# Designing a minibinder against an RluA family pseudouridine synthase

The target was an RluA family pseudouridine synthase from Bacillota.

Target sequence: HCKDKLSSINGVVRPGIVHRIDKDTSGLLMIAKNNYAHNFLAEQLKEHTITREYEFICYGVVKEDKITVDKPIGRNPKDRLKMAVVKDGKNAITHFEVVERFDKFTHMRARLETGRTHQIRVHALSINHPLLGDFVYGPKETKFKLKGQTLHAKKLGFIHPTTKEYIEFNSELPEYFKEAIKKIK

Starting binder: MLEKEVKKLVKEYSKEQGDVFVIDNGKIKSREADEIFNYLKDKYKDEKEIKKIINKYLKKELKKLQ

Modelled complex:
């Protein structure tokens, strides 16, 4: 939660969280065990050299096989509890790719260049494909019995602070995601 | 013997400066978890039990950060 502050304050380093993941988003999260590891990984996040890939389900059939959304994100001026694409926001870039199209939904992959709050959810909304189960940015949905957005941090890769070699972790799609896929076929 | 050996290996890795945990649905994934597993998998045939015990002791290390 203090990632941006940690990069600017050398004497206040909190081992642990290096990057954040939204509430109700499943999947991989990186935890640094000490200050050295934290700083080493934080530099990779700053330089955009960490691999972060997500999978999600969105409403509608995405026609393009690949879409890049390069639109800044900040607080919604009309609703401070939400984020939005805003002119004076922080730079945000998401690369979307279709995994599989269904009748009314699309299974998508997202690769992040940046990691802004709610970035995938806001960018997907900006192309009119809000996430299934996203109670903040999408339609209220009770048919699928979801507890939140169908968004999963699927792949995480980085240069390991000890070995200095690239290492990559993958997470299998969770049951809630698999059940949603079964229902939308 | 498995649990004692895992405890020893986790303790040795805790001395490294570049330790990183990757959390996946409450389970800890890490370079040291992979290395410990690979070292032990041929010696102890129950792979599920090996992973369970590694996760147990890595969770103890994670709690020290909190």
């Amino acid at each position: 939660h203090c990632k941006d502050k940690l990069s600017s304050i050398n004497g206040v380093v909190r081992p642990g969280i290096v990057h954040r993941i939204d509430k109700d988003t499943s999947g991989l999260l990186m935890i640094a065990k000490n200050n050295y590891a934290h700083n080493f990984l934080a530099e990779q996040l700053k330089e955009h050299t960490i691999t972060r890939e997500y999978e999600f389900i969105c409403y509608g059939v995405v026609k393009e096989d690949k879409i890049t959304v390069d639109k800044p994100i900040g607080r919604n001026p009309k609703d401070r509890l939400k984020m939005a694409v805003v002119k004076d926001g922080k730079n945000a870039i998401t690369h979307f790719e279709v995994v599989e199209r269904f009748d009314k939904f699309t299974h998508m992959r997202a690769r992040l260049e940046t990691g802004r709050t709610h970035q995938i959810r806001v960018h997907a909304l900006s192309i009119n494909h809000p996430l299934l189960g996203d109670f903040v940015y999408g339609p209220k949905e009770t048919k699928f019995k979801l507890k939140g957005q169908t968004l999963h941090a699927k792949k995480l890769g980085f240069i390991h602070p000890t070995t200095k070699e690239y290492i990559e972790f993958n997470s299998e799609l969770p049951e809630y995601f698999k059940e949603a896929i079964k229902k939308i076929k | 013997m498995l649990e004692k050996e895992v405890k020893k290996l986790v303790k040795e890795y805790s001395k490294e400066q570049g330790d990183v945990f990757v959390i996946d649905n409450g389970k800890i994934k890490s370079r040291e978890a992979d290395e410990i597993f690979n070292y032990l998998k041929d010696k102890y045939k129950d792979e599920k039990e090996i992973k369970k015990i590694i996760n147990k002791y890595l969770k103890k290390e994670l709690k020290k950060l909190q």

All structures and outcomes here were computed, and none was measured.

1. D24Y lowered the predicted affinity. In the binder's first strand, D24 had packed against target L28 and S171 and hydrogen-bonded to S171. Tyrosine reached further, to target G27, H152 and the E172 backbone, but the S171 bond disappeared, as did one from binder K29 to the target N170 backbone. The extra bulk apparently did not repay those losses.

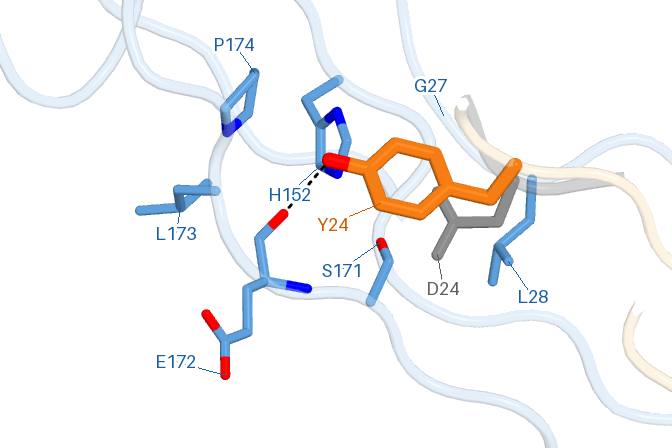
D24Y near target L28, H152, S171 and E172, with the old side chain gray, the new one orange and target residues blue. The close-ups each come from a single predicted structure, whose polar contacts are dashed; only those that persist from model to model count as bonds in the text.

2. With E16P, the modelled interface deteriorated. This binder loop position had only brushed target N34 and T162, and proline kept just the N34 contact. So small a change explains little, though proline's rigid ring may have constrained the loop leading into the first strand.

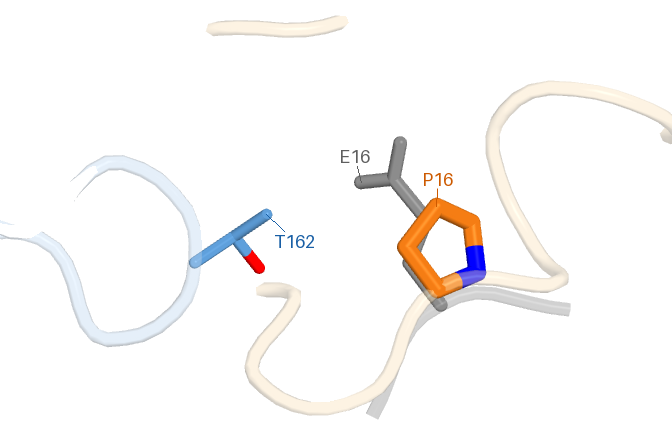
E16P beside target T162.

3. D19N+L62V+L65N was predicted to bind better and became the reference. In the binder loop, N19 kept the backbone pairing with target K33 but gave up the salt bridge. In the third helix, V62 grazed target I31 as leucine had, while N65 still packed on target K33 but left P15. Binder S14 gained a backbone hydrogen bond to K33, and binder E32 lost its salt bridge there. Those salt bridges were evidently dispensable, but no single substitution can take the credit.

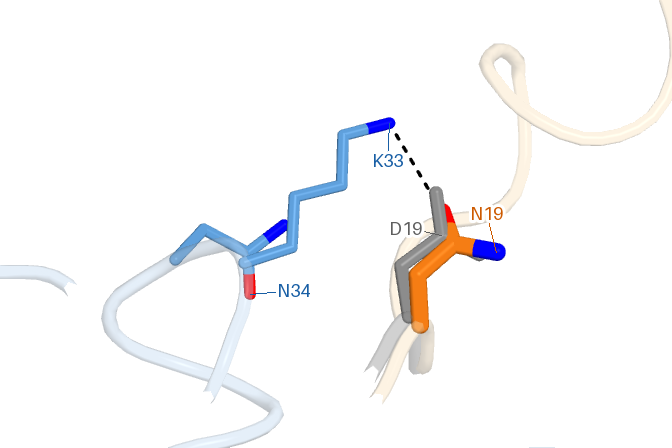
D19N with target K33 and N34.

4. Q17D+F21Y+R31E was far less likely to bind, by the model. No reliable bound arrangement emerged. In the reference, binder Q17 made a backbone hydrogen bond to target N34, F21 paired with the target I31 backbone, and R31 lay against target H160, T162 and T163. Reversing the charge at binder position 31 is one suspect among the three changes.

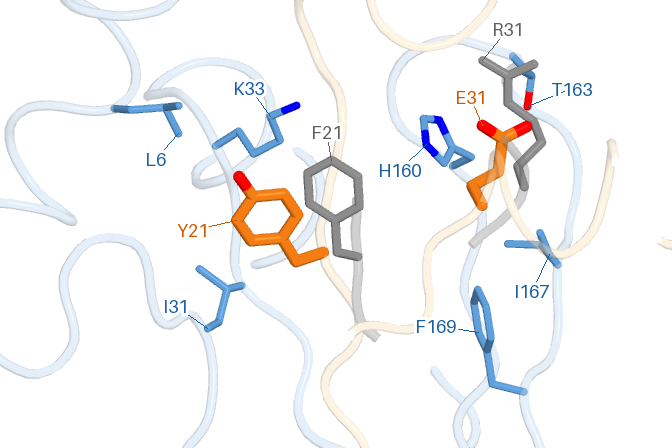
F21Y and R31E among target I31, K33, H160 and T163.

5. K29T made the predicted affinity fall sharply. From the binder's second strand, lysine had packed on target F169 and hydrogen-bonded to the N170 backbone. Threonine kept the packing but lost the bond, probably because it was too short. A new salt bridge between binder E61 and target K33 did not compensate.

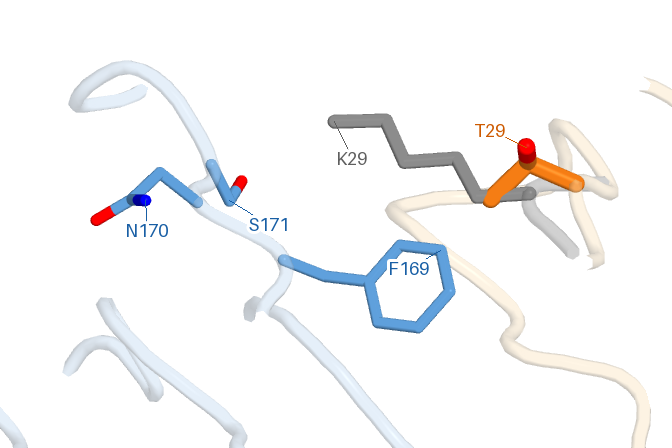
K29T beside target F169, N170 and S171.

6. V20I was predicted to bind worse. The valine, in the binder's first strand, sat against target M30, L41, F158 and P161. Isoleucine kept the last three and traded M30 for A32 and A37. This suggests that the hydrophobic pocket was already well filled, and that an extra carbon shifted the fit.

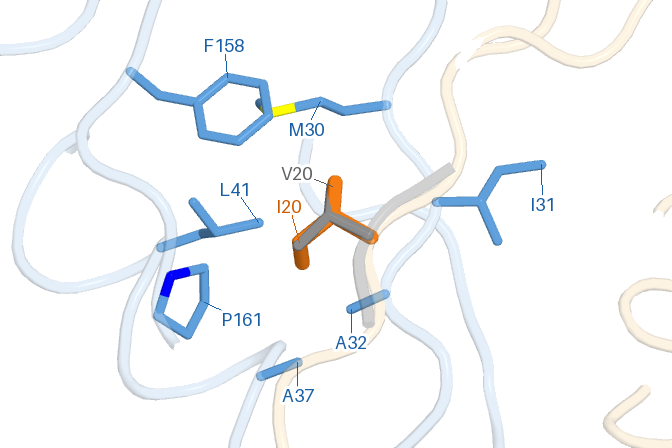
V20I among target M30, A32, A37, L41, F158 and P161.

7. For E16L+N19Q+V22I, predicted affinity fell. Binder L16 remained peripheral, and Q19 preserved the backbone pairing with target K33. In the first strand, I22 kept target L28, F158 and F169 but exchanged L156 for M30. Binder R31 also reached target I167, and binder E61 formed a salt bridge with K33. Crowding at position 22 is plausible, but that substitution was not tested alone.

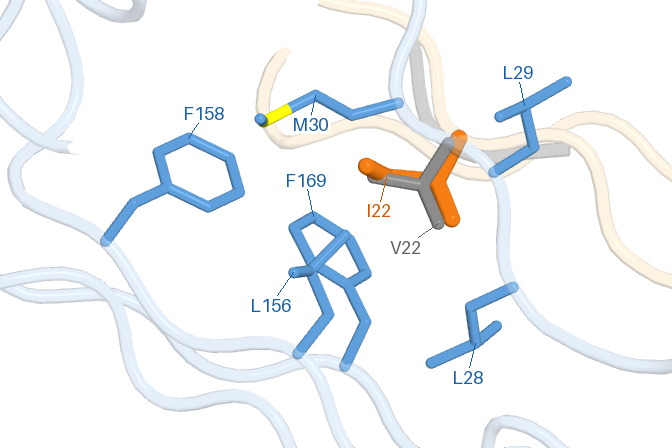
V22I among target L28, M30, L156, F158 and F169.

8. V22A left the binder less likely to bind, by the model. Valine had packed against target L28, L156, F158 and F169, whereas alanine reached only F169. Removing the branched side chain probably left this hydrophobic patch underfilled.

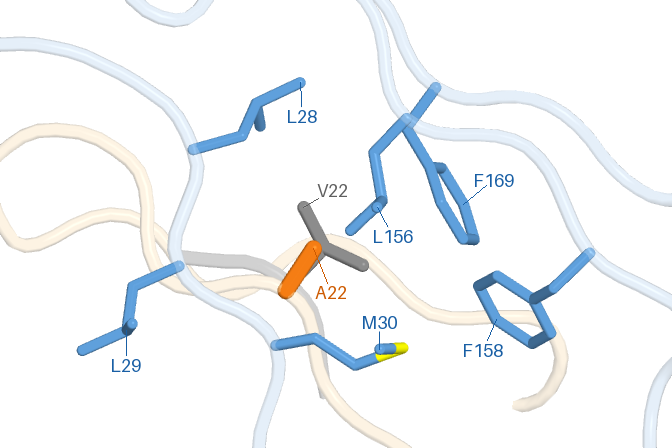
V22A facing target L28, L156, F158 and F169.

9. R31K caused the modelled interface to deteriorate badly. From the binder's second helix, arginine had spanned target H160, T162 and T163, but lysine packed only on T163. Binder V22 lost target L28, and hydrogen bonds shifted, with binder E16 replacing Q17 at target N34. Since the charge was unchanged, arginine's reach and flat guanidinium group probably mattered.

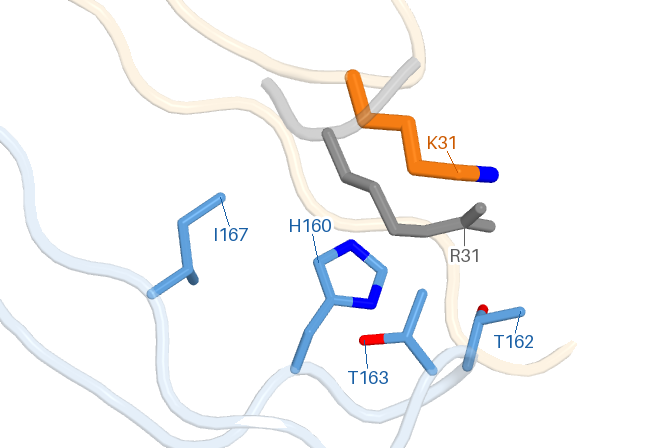
R31K beside target H160, T162 and T163.

10. F21N was predicted to bind far worse. The model could not place the binder with confidence. F21 had paired with target I31 through its backbone, which asparagine could do in principle. The ring may therefore have supported the binder's first strand, a structure that asparagine also tends to favor less.

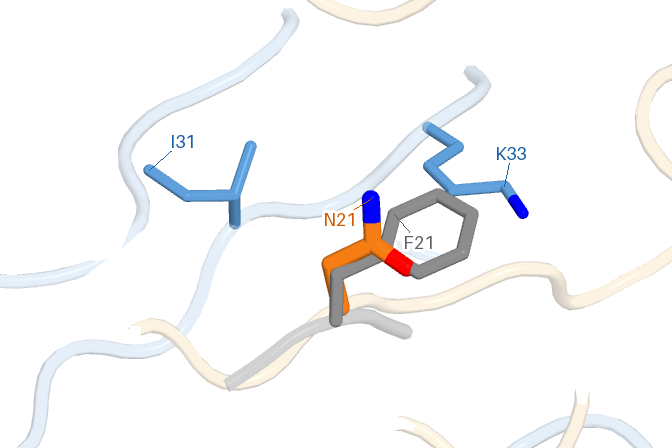
F21N near target I31 and K33.

11. After R31S, the predicted affinity dropped steeply. No dependable complex remained to inspect. Serine is presumably much too short to cover target H160, T162 and T163 as arginine had, in keeping with the lysine result.

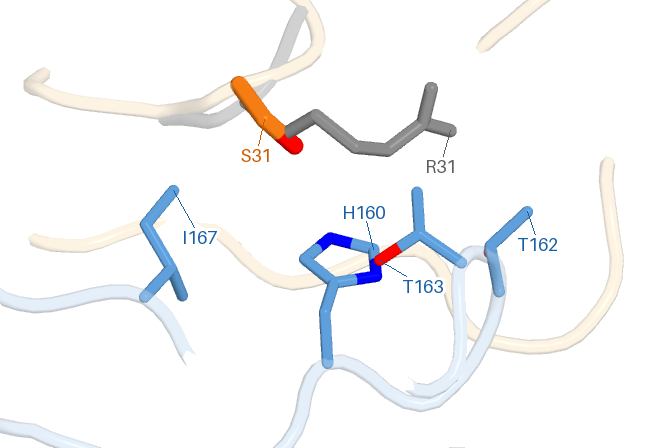
R31S facing target H160, T162, T163 and I167.

12. G18Y+N19D+F21L was much less likely to bind, by the model. Its position on the target was uncertain. Binder G18 had lain close to target Y36, A37 and the H160 to T162 stretch, where tyrosine might not fit. D19 merely restored the starting residue, so the lost glycine and the lost F21 ring are likelier causes, though neither was isolated.

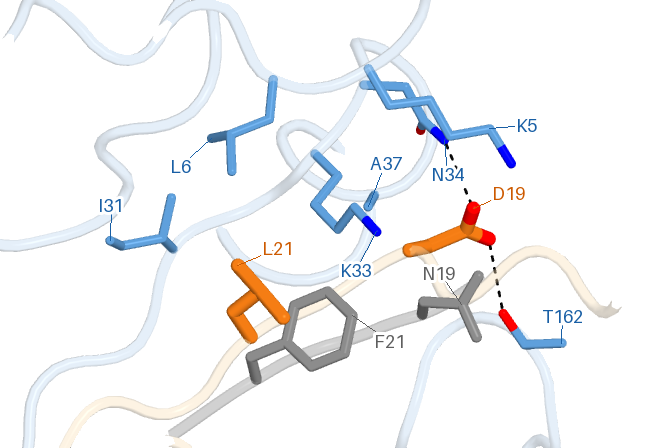
N19D and F21L near target I31, K33 and N34.

13. With N65I, the modelled interface improved, and this mutant became the reference. Asparagine in the binder's third helix had packed only on target K33, and isoleucine added target I31. A branched hydrocarbon plausibly suits both I31 and the nonpolar stem of the lysine. Elsewhere, binder E16 gained a hydrogen bond to target T162, and binder R31 packed on target I167.

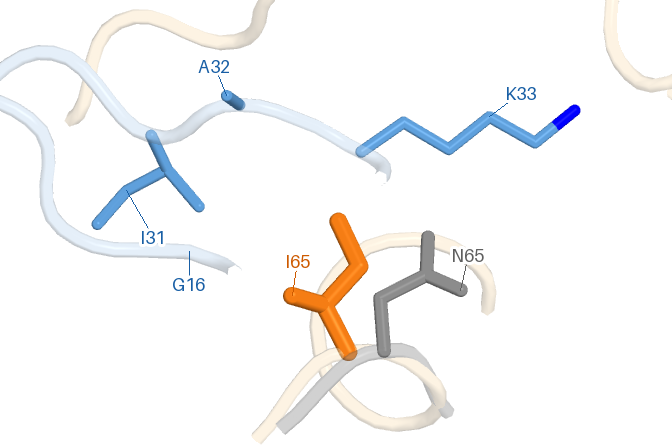
N65I beside target I31 and K33.

14. R31V sent the predicted affinity down a long way. Valine kept target H160 but lost T162, T163 and I167. Binder E16 also lost its bond to target T162, and binder V20 came away from target M30. Like lysine and serine, valine seemed unable to match arginine's coverage.

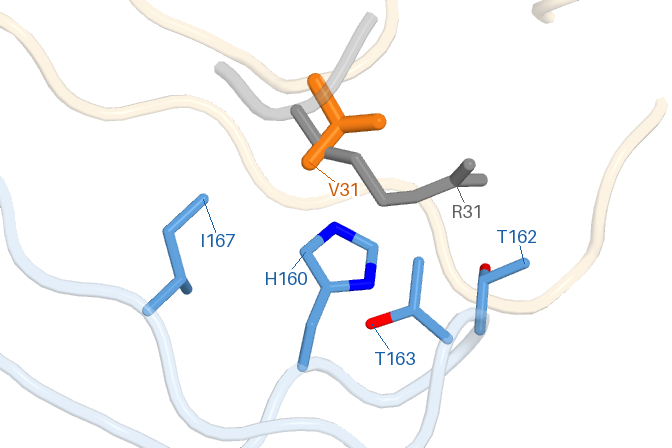
R31V with target H160, T162, T163 and I167.

15. N19T was predicted to bind worse. Threonine retained the loop's backbone pairing and packing with target K33, but lacked asparagine's additional hydrogen bond to it. The bond from binder E16 to target T162 went too. The amide may have been better placed to engage the lysine and steady the loop.

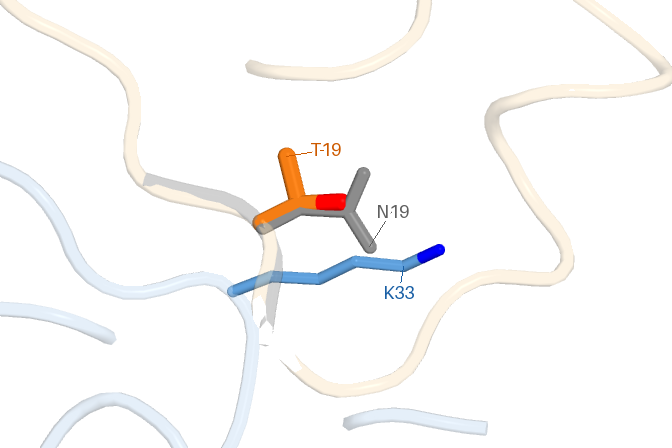
N19T beside target K33.

16. Under E16Q+I65L+Q66A, the modelled interface deteriorated greatly. Binder Q16 lost the glutamate's hydrogen bonds to target K33 and T162, L65 kept target K33 but not I31, and terminal A66 lost a faint contact with target L6. Binder N19 also lost its additional bond to K33. New K33 contacts from binder F21 and E61 were not enough, and the blame cannot be assigned to one substitution.

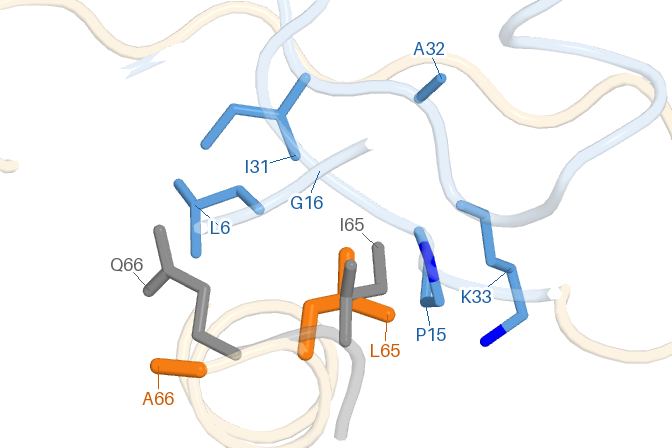
I65L and Q66A near target L6, I31 and K33.

17. D24V+S30M+I65Y was predicted to bind much worse. The model found no convincing way to dock it. Binder V24 lacked the carboxylate that had bonded to target S171, M30 enlarged a loop residue that only skimmed target F169, and Y65 put a large ring where isoleucine had fitted against target I31 and K33. Any of these could have contributed.

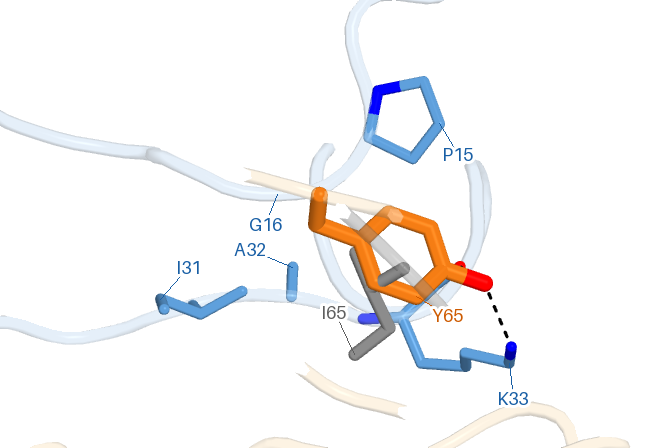
I65Y near target I31 and K33.

The best design was mutant 13, which carried D19N+L62V+L65I relative to the start. It was predicted to bind far better than the starting binder, with a confidently modelled interface.

Final binder: MLEKEVKKLVKEYSKEQGNVFVIDNGKIKSREADEIFNYLKDKYKDEKEIKKIINKYLKKEVKKIQ

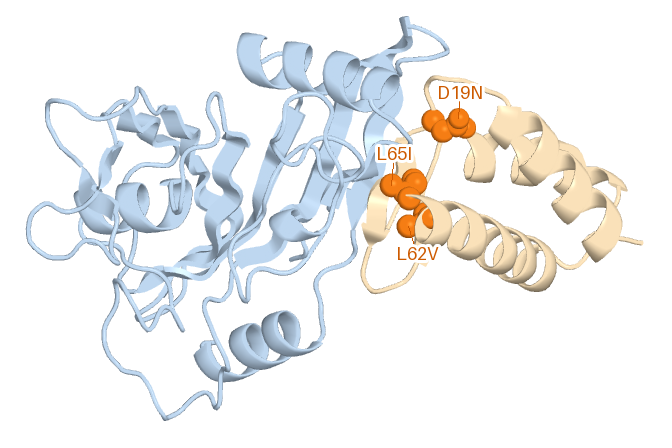
The final complex, with the target pale blue, the binder pale orange and side chains that differ from the start as orange spheres.

For this target, the predictions favor a binder strand that pairs its backbone with target K33, I31 and L29, through binder positions 19, 21 and 23. Between them, valines suit positions 20 and 22, filling the hydrophobic surface around target L41, L156, F158 and F169. Isoleucine at 20 and alanine at 22 each lowered predicted affinity. Phenylalanine is best kept at 21, where every mutant that replaced it fared far worse.

Around that strand, the predictions favor arginine at binder position 31 across target H160, T162, T163 and I167, lysine at 29 reaching the target N170 backbone, and aspartate at 24 bonding to target S171. Asparagine suits position 19 beside target K33, and isoleucine suits 65 against target I31 and K33. The modelled results argue against replacing R31, even with lysine, shortening K29, or putting tyrosine at 24 or proline at 16. They also give no reason to chase salt bridges to target K33, which were absent from the best design and appeared in several that were predicted to bind worse.